The target is a DUF6894 family protein from Methylobacteriaceae, possibly just one domain of it: MSRYFFDINDGNLLRDEVGRDLEGGEIMRAEALQVAASLMQAEAGDAKETAFVLTVRNETGGECLRIRLVCQVEDFPAHSA

The starting binder is an antibody Fv: VH: QVQLVQSGAEMKKPGSSVKVSCKASGGRIRISYIDWVRQAPGQGLEWMGGITLVLDTTKYAEKFQGRLTITADRATNTAYMELSSLRFEDTAIYYCARMEQNEENLIETYYWGQGTLVTVSS VL: DIVMTQSPLSLPVTPGEPASISCRSNQSLLDNDGKIKLNWYLQRPGQSPQVLIYFASNRQPGVPDRFSGSGSGTDFTLKISRVEAEDVGVYYCMQRLGGRRTFGPGTKVDIK

The two are predicted to dock like this:
Amino acid sequence: MSRYFFDINDGNLLRDEVGRDLEGGEIMRAEALQVAASLMQAEAGDAKETAFVLTVRNETGGECLRIRLVCQVEDFPAHSA
Amino acid sequence: QVQLVQSGAEMKKPGSSVKVSCKASGGRIRISYIDWVRQAPGQGLEWMGGITLVLDTTKYAEKFQGRLTITADRATNTAYMELSSLRFEDTAIYYCARMEQNEENLIETYYWGQGTLVTVSS
Amino acid sequence: DIVMTQSPLSLPVTPGEPASISCRSNQSLLDNDGKIKLNWYLQRPGQSPQVLIYFASNRQPGVPDRFSGSGSGTDFTLKISRVEAEDVGVYYCMQRLGGRRTFGPGTKVDIK
């Protein structure tokens, strides 16, 4: 078990000061991906394009993992009724 | 323009609970850390706890562990604190405060609610 | 637990003169990101607190340059180069290391 911090950046930086205890390696990666997915799901409710970066840090400040998520919407012209 | 608007003043009896709301408008509340800070009459500022809204993680001052619950509702951009087993000493103004940091220039921006007076009396 | 102290607790001042407030912690506030996790706040009479300085020495946008913060490790100073009438109020230092916050007891600044 080690403590990991999940920083989020979408132009405003949230430095995670609380963290969470996780086993490292694949368990930490799975948790990070789950957090990223939950953030994207929450953004979908706003019906807006989304881009953010999730960075996982260990207790000494070392970056362990970075996840970049982008949701872009391309609208096509409406067909005449 | 970010604004934090808190619920109105409350009169409570000892042993009861109080729930104070802090509604954010403007800005990106979901990527914020919200602190709860109180101030008893004539006294200094006392940190109670905080929540990282987007991560839904909380931290509490040891003094309030067990009687303070901090929650948030993303649908309404509102954070809440609930303090139970109220005592006369809990009479105070309760503030919420929000902190953000701009990634590009690393400037931190802080916003404070207007405060909520909670009076505990028999 | 991190303990914060301030001196003086009461500071009568004359407008136009400098003022200095000390803050001390019982352990280093330097974090692993190289930032010193100490903030300074001003609470004017009847108002919510406002931040003046973050990371020990960085002024919040809109804060006049007569306010300056310095220090490292465990000892910190807030200076006002020329006190103005609007600077009256209570000044607090606060540590923010590890997701926790501890305010100092405050320094009340009043006009003589």

Heavy and light chain residues carry the prefixes H: and L: and are numbered sequentially along each chain; target residues have no prefix. All structures and outcomes here come from a prediction model rather than measurement, and real binding may differ.

The site centers on a target loop that includes Asp10 and the stretch from Asn12 to Val18. Around it lie strand residues such as Phe6, Ile8 and Phe52, a helix bearing Leu39, Ala42, Glu43 and Asp46, and another loop around Glu59.

In the starting design, CDR-H2 covers the hydrophobic part, with H:Thr52 on Leu14, H:Val54 on Ile8 and Leu39, and H:Leu55 on Phe6, Ile8, Leu14 and Asp16. In CDR-H1, H:Arg28 forms a salt bridge with Asp10, and H:Arg30 with Glu43. CDR-H3 runs along Asn9, Gly11 and Leu13. The light chain pairs L:Asp31 and L:Asp33 with Arg15, and L:Arg96 and L:Arg101 with Glu17. Each variant is built on the working design, the best so far, and compared with it.

## Variant 1: H:Val54→Ile

The binder is altered by H:Val54→Ile in CDR-H2, and its predicted grip on the target stays about as it was. Valine rests against Ile8 and Leu39, while isoleucine keeps only Leu39. Both are branched and hydrophobic, and the extra carbon appears to find nothing useful to fill. Valine stays.

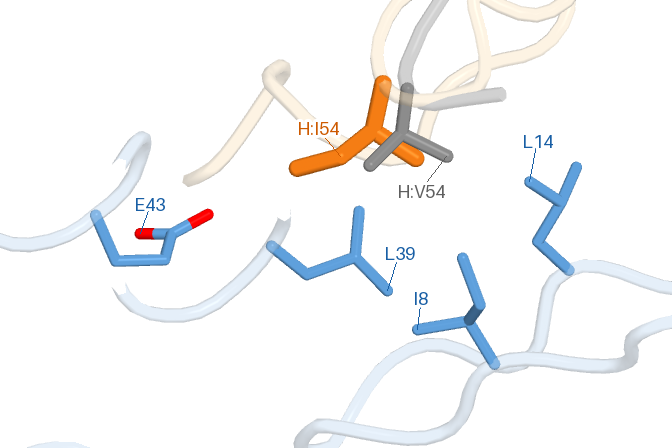
H:Val54→Ile near Ile8, Leu14, Leu39 and Glu43, with the old side chain gray, the new one orange and target residues blue. Each close-up shows one of several predicted models, with close polar atoms joined by dashes; some don't hold up in repeat predictions, and the text doesn't count them.

## Variant 2: H:Tyr33→Arg

The H:Tyr33→Arg variant, changed in CDR-H1, has a higher predicted affinity than the working design. Tyrosine only grazes Leu14, and arginine only grazes Leu14 and Glu17. Elsewhere, H:Leu55 gains a backbone hydrogen bond to Arg20. L:Asn32 settles against Glu59 and gives up its hydrogen bond to Arg15, and H:Ile31 eases off Leu14.

A positive charge near Glu17 may help, but no salt bridge forms, so the direct contacts do not fully explain the gain. H:Arg33 enters the working design.

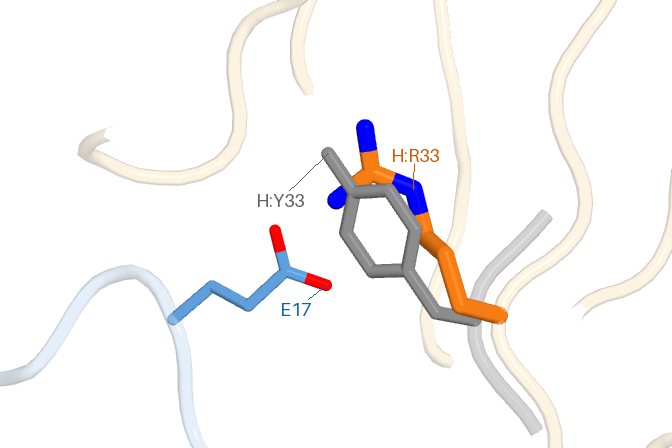
H:Tyr33→Arg, shown with target Glu17.

## Variant 3: L:Arg101→Tyr

L:Arg101→Tyr, in CDR-L3, is computed to be strongly unfavorable for binding. The salt bridge to Glu17 becomes a hydrogen bond from an uncharged side chain. The backbone hydrogen bond between L:Gly99 and Glu17 also disappears, as does the packing of L:Asn32 on Glu59. A bulky, neutral ring seems a poor replacement for arginine here, and it may unsettle the neighboring backbone too. Arginine stays.

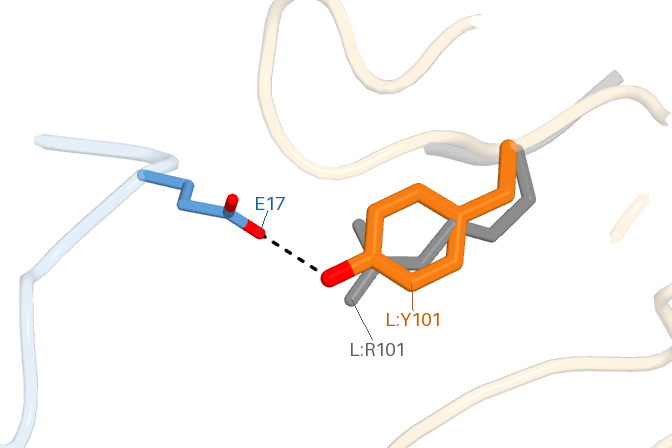
L:Arg101→Tyr, shown with target Glu17.

## Variant 4: L:Gly98→His

With L:Gly98→His in CDR-L3, the binder is modelled to associate about as readily as the working design. Glycine brushes Glu17 and Val18, and histidine brushes only Glu17. L:Asn32 shifts from packing on Glu59 to a hydrogen bond with Arg15, and H:Glu103 makes a backbone hydrogen bond with Gly11. There seems to be room for a ring here, but little for it to hold. The substitution is not kept.

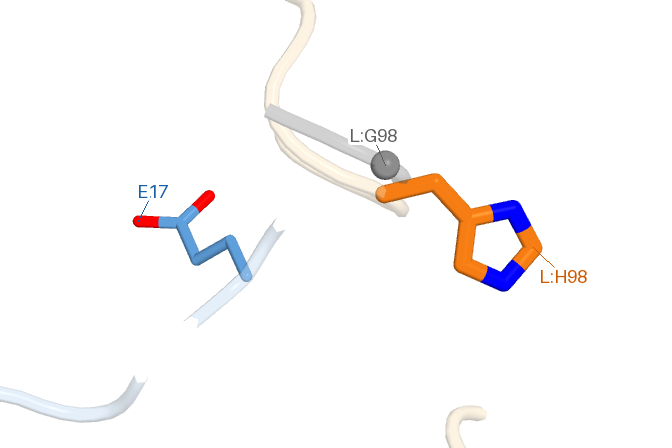
L:Gly98→His beside target Glu17.

## Variant 5: L:Arg96→Glu

If the binder takes on L:Arg96→Glu in CDR-L3, its engagement with the target is expected to be severely impaired. The salt bridge to Glu17 is gone, and the glutamate finds no lasting partner. The whole pose shifts: H:Thr52 leaves Leu14, H:Val54 leaves Ile8, and H:Gln101 loses its backbone hydrogen bond with Leu13.

New contacts, including H:Arg30 with Asp46 and H:Arg74 with Ser38, do not compensate. Repulsion between the new carboxylate and Glu17 is a plausible cause. The variant is dropped.

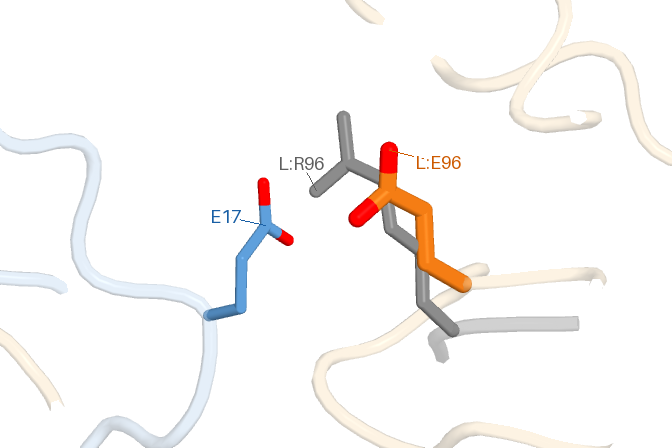
L:Arg96→Glu, shown with target Glu17.

## Variant 6: L:Arg101→Lys

The substitution L:Arg101→Lys loosens the predicted grip, though less than tyrosine does. Lysine keeps the positive charge yet holds no steady contact with the target, so the Glu17 salt bridge is lost. H:Arg30 gains a bridge to Asp46, and L:Asn32 again trades Glu59 for Arg15.

Taken with the tyrosine result, this suggests that neither charge nor a hydrogen bond alone is enough. Arginine's reach and flat guanidinium group probably suit this carboxylate, and it is retained.

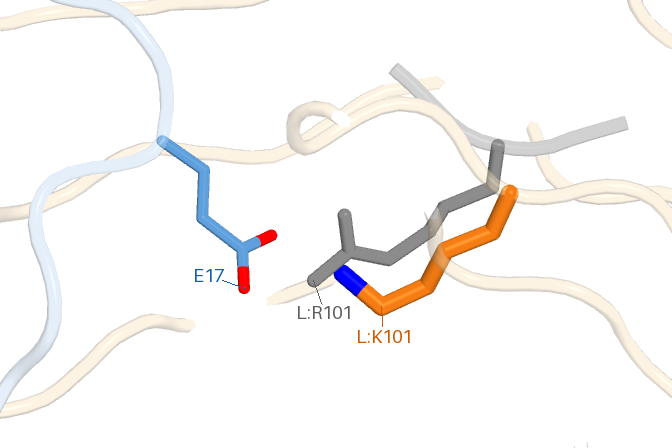
L:Arg101→Lys, shown with target Glu17.

## Variant 7: H:Arg30→Tyr and L:Lys37→Arg

Compared with the working design, the variant carrying H:Arg30→Tyr in CDR-H1 and L:Lys37→Arg in CDR-L1 is predicted to have higher affinity. H:Arg30 gives up its salt bridge with Glu43, and the tyrosine lies against Ala42 on the helix. H:Arg28 picks up a bridge to Asp46. L:Lys37 has no stable contact, while its replacement sits close to the like-charged Arg15. In CDR-H3, H:Gln101 lets go of Leu13 and H:Glu103 of Asn9.

Alanine's small side chain can leave room for a ring to lie on a helix, which may help, whereas the approach to Arg15 offers no obvious benefit. Neither substitution is tested alone, so the gain belongs to the pair. Both enter the working design.

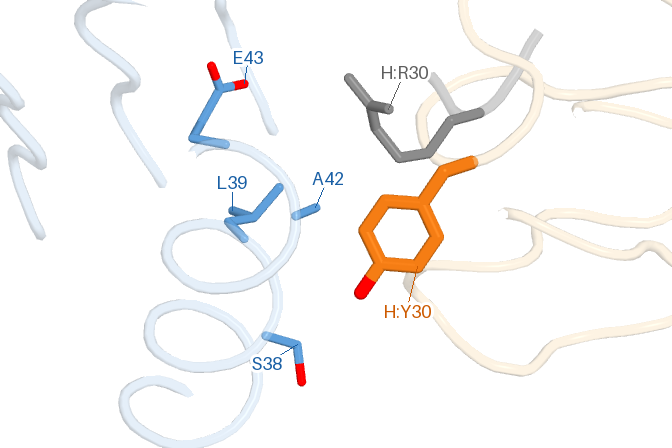
H:Arg30→Tyr near target Ser38, Leu39, Ala42 and Glu43.

## Variant 8: H:Thr52→Ala and H:Gln101→Ile

Together, H:Thr52→Ala in CDR-H2 and H:Gln101→Ile in CDR-H3 are computed to be unfavorable for binding. Threonine packs against Leu14, and the shorter alanine does not. Neither residue at H:101 makes steady contact. H:Leu55 moves onto Leu14 and H:Arg74 hydrogen bonds to the Ala42 backbone, while H:Arg28 loses Asp46. Poorer cover of Leu14 is a reasonable explanation, but the pairing leaves it unproven. Neither substitution is kept.

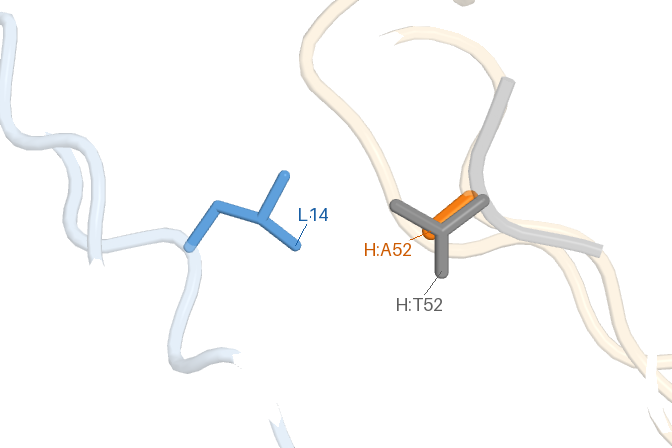
H:Thr52→Ala beside target Leu14.

## Variant 9: H:Asn105→Asp

Carrying H:Asn105→Asp in CDR-H3, the binder is modelled to associate as readily as before. Asparagine packs against Asn12 and Leu13 and hydrogen bonds to the Leu13 backbone. Aspartate, of similar shape, keeps all but the Leu13 packing. H:Asn102 takes up contact with Leu13 and H:Leu106 with Gly11, so neighbors may make up the difference. The working design is unchanged.

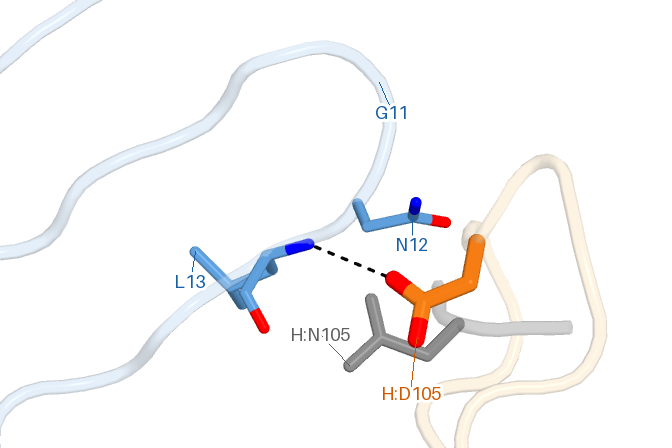
H:Asn105→Asp near target Gly11, Asn12 and Leu13.

## Variant 10: H:Glu100→His

With H:Glu100→His in CDR-H3, predicted engagement with the target is preserved. Glutamate sits near the like-charged Glu17, whereas histidine packs against Asn12 and hydrogen bonds to it. H:Gln101 regains Leu13, and H:Glu103 hydrogen bonds to Asn9. Removing a like charge and adding contacts looks helpful, and the contacts do not explain why no gain follows. Glutamate stays.

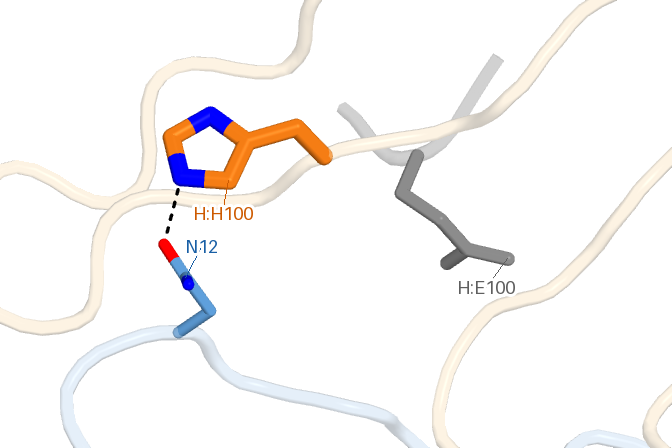
H:Glu100→His beside target Asn12, with the old binder laid onto the new pose.

## Variant 11: H:Ile31→Leu and H:Gln101→Ile

The binder is altered by H:Ile31→Leu in CDR-H1 and H:Gln101→Ile, which leave its computed grip much the same. H:Ile31 only skims Asp10, Leu14 and Leu39, while leucine reaches Phe52. H:Ile101 now packs on Leu13 and makes a backbone hydrogen bond with it, and L:Asn32 rests on Glu59.

The added hydrophobic contact brings no net benefit, and the pair is not kept. Since H:Ile101 is tolerated here, suspicion in variant 8 leans toward H:Thr52→Ala, though the partner substitutions differ.

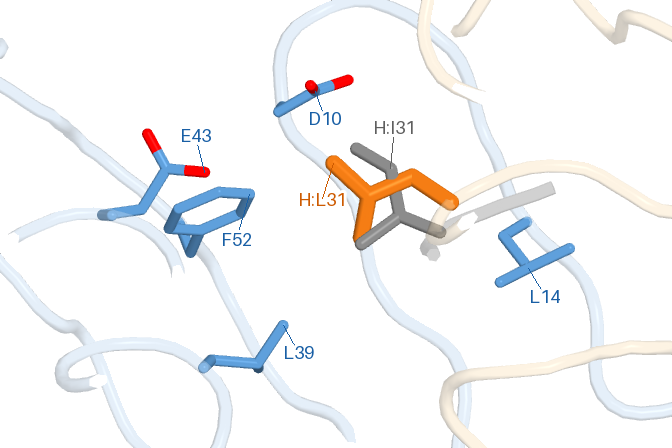
H:Ile31→Leu near target Asp10, Leu14, Leu39, Glu43 and Phe52.

## Variant 12: H:Asn105→Ser and L:Asp33→Asn

The variant with H:Asn105→Ser and, in CDR-L1, L:Asp33→Asn has a lower predicted affinity than the working design. Serine keeps the hydrogen bond to the Leu13 backbone but loses the packing on Asn12 and Leu13. At L:33, the neutral asparagine abandons the salt bridge with Arg15 and instead packs and hydrogen bonds with Arg57. New contacts from H:Asn102, L:Asn32 and L:Arg37 do not offset the changes.

Losing the charge opposite Arg15 may be the greater cost, but neither substitution is isolated. Both are dropped.

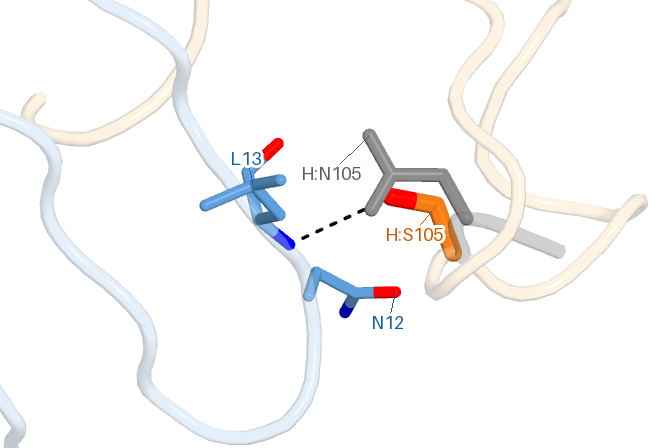
H:Asn105→Ser near target Asn12 and Leu13.

## Variant 13: L:Arg96→Asn

L:Arg96→Asn is computed to have essentially no effect on binding. The salt bridge gives way to a glancing contact with Glu17. Meanwhile H:Arg74 hydrogen bonds to the Ala42 backbone, H:Asn102 packs on Leu13, and L:Asn32 packs on Glu59.

This sharpens the reading of variant 5. Although the working design has since changed, the bridge from L:96 appears dispensable, and the damage from glutamate more likely comes from placing a negative charge by Glu17. With nothing gained, arginine stays.

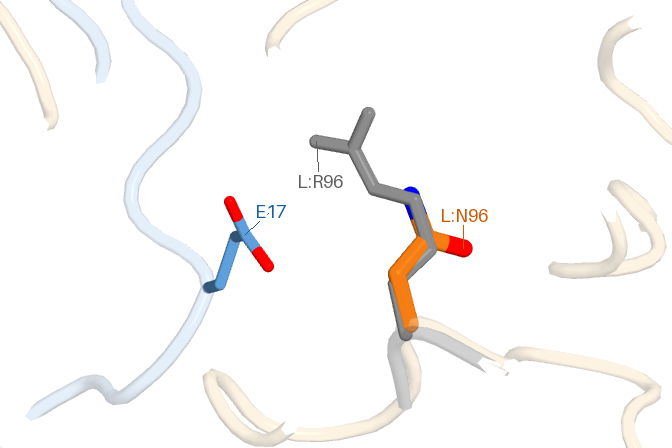
L:Arg96→Asn, shown with target Glu17.

## Variant 14: H:Glu100→Trp and H:Asn105→Lys

With H:Glu100→Trp and H:Asn105→Lys, the modelled complex forms about as readily as that of the working design. Tryptophan removes the like charge near Glu17 and leans on Asn12. Lysine loses the contacts that asparagine makes with Asn12 and Leu13. H:Gln101 forms backbone hydrogen bonds with Asn12 and Leu13, and H:Asn102 bonds to the Gly11 backbone. CDR-H3 seems able to hold this loop in several comparable ways, although opposing effects could also cancel. Neither substitution is carried forward.

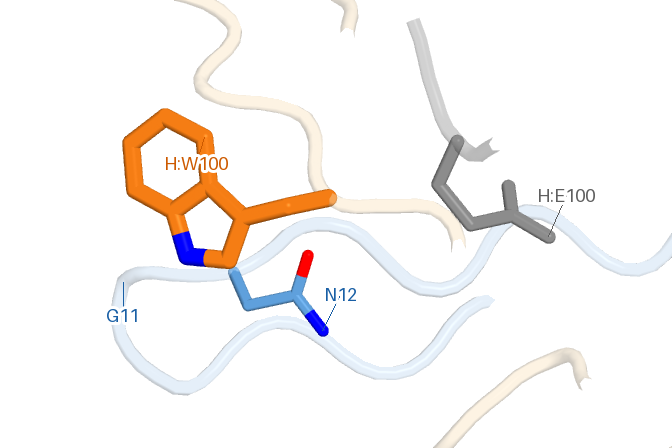
H:Glu100→Trp near target Gly11 and Asn12, with the old binder laid onto the new pose.

## Variant 15: L:Arg37→His

If the binder takes on L:Arg37→His, its engagement is expected to be maintained. Histidine removes the like charge beside Arg15 and makes only slight contact there. H:Asn102 gains a hydrogen bond to the Leu13 backbone, and the L:Gly99 backbone gains one to Glu17. L:Arg96 loses its salt bridge, again without a net penalty.

Arginine at L:37 thus looks unnecessary, hinting that H:Tyr30 matters more in variant 7, though lysine is not restored to check. The working design stands.

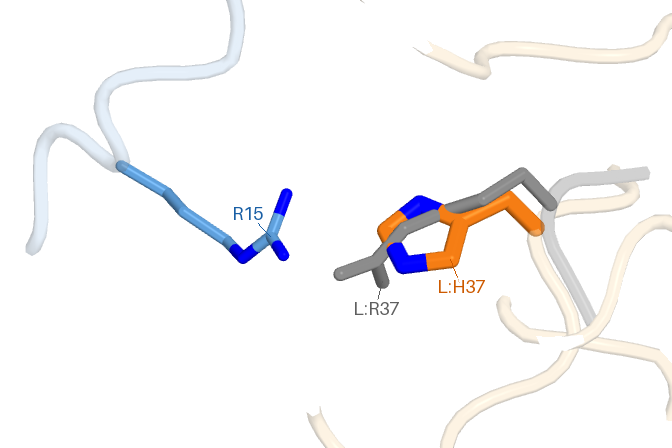
L:Arg37→His beside target Arg15.

## Variant 16: L:Gly98→Leu

The substitution L:Gly98→Leu leaves the predicted grip as it was. Like glycine, leucine merely brushes Glu17, and no other contacts change. As with histidine, a larger side chain seems to be accommodated without joining the interface. Glycine stays.

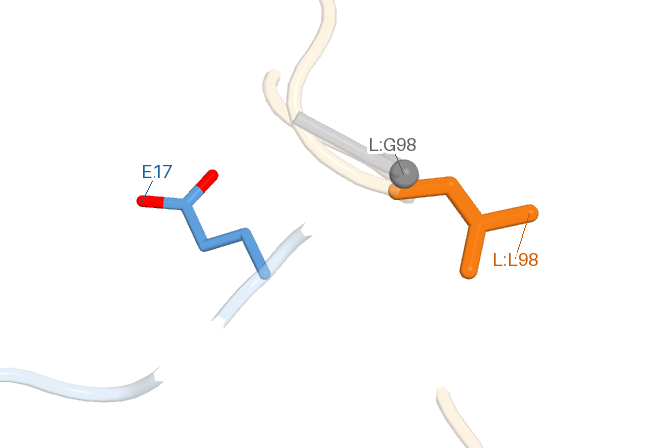
L:Gly98→Leu beside target Glu17.

## Variant 17: H:Asn105→Thr

The H:Asn105→Thr variant has about the same predicted affinity as the working design. Threonine keeps none of asparagine's contacts with Asn12 and Leu13. H:Gln101 returns to Leu13 with packing and a backbone hydrogen bond, and H:Glu103 packs on Asn9. Once more, other CDR-H3 residues appear to stand in for H:105. The substitution is not kept.

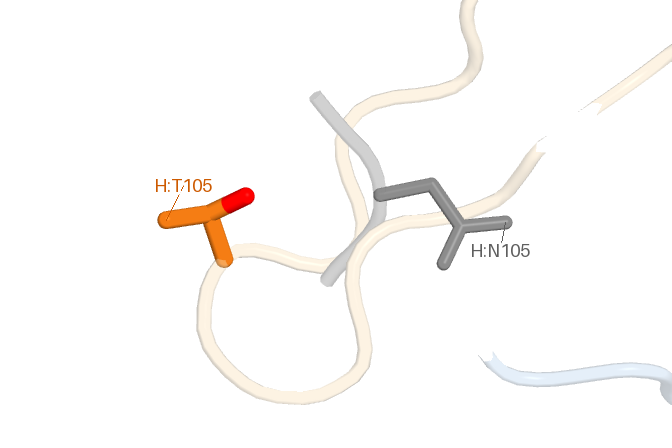
H:Asn105→Thr, with the old binder laid onto the new pose and no target residue close enough to draw.

## The resulting design

The best design overall is variant 7, which differs from the start by H:Arg30→Tyr, H:Tyr33→Arg and L:Lys37→Arg. It is predicted to bind far better than the starting Fv, with moderate confidence in the modelled interface.

Its sequence is: VH: QVQLVQSGAEMKKPGSSVKVSCKASGGRIYISRIDWVRQAPGQGLEWMGGITLVLDTTKYAEKFQGRLTITADRATNTAYMELSSLRFEDTAIYYCARMEQNEENLIETYYWGQGTLVTVSS VL: DIVMTQSPLSLPVTPGEPASISCRSNQSLLDNDGKIRLNWYLQRPGQSPQVLIYFASNRQPGVPDRFSGSGSGTDFTLKISRVEAEDVGVYYCMQRLGGRRTFGPGTKVDIK

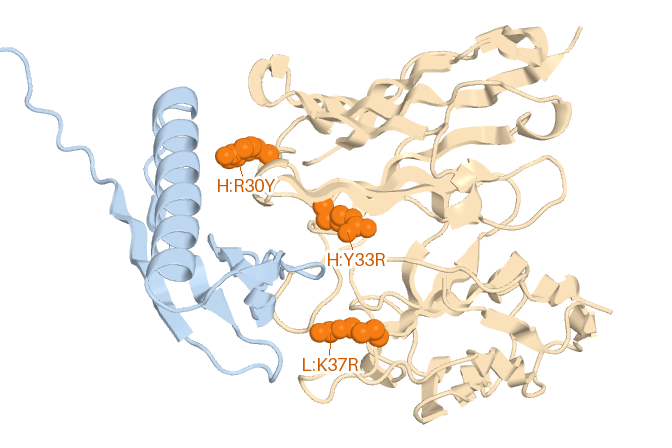
The whole final complex, with the target pale blue, the binder pale orange and the side chains that differ from the start as orange spheres.

## What the target wants from a binder

The predictions favor arginine at L:101, paired with Glu17, and this is the clearest side chain requirement. They also favor arginine over tyrosine at H:33 nearby, for reasons the contacts leave unclear. An acid at L:33 facing Arg15 appears worth keeping, though that evidence comes from a double substitution.

Along the helix, the favored design lays H:Tyr30 against Ala42, a change made together with L:Arg37. H:Arg28 serves the acidic Asp10, Glu43 and Asp46, although it is never varied. CDR-H2 supplies compact nonpolar packing, with H:Thr52 on Leu14, a branched residue at H:54 on Leu39, and H:Leu55 on Ile8.

The predictions are largely indifferent to the side chains tried at L:98 and H:100, and to aspartate or threonine at H:105. Extra CDR-H3 contacts along Gly11 to Leu13 bring no computed gain, and L:96 accepts neutral asparagine. They argue against a negative charge at L:96, against tyrosine or even lysine at L:101 and, more tentatively, against shrinking H:Thr52 or neutralizing L:Asp33.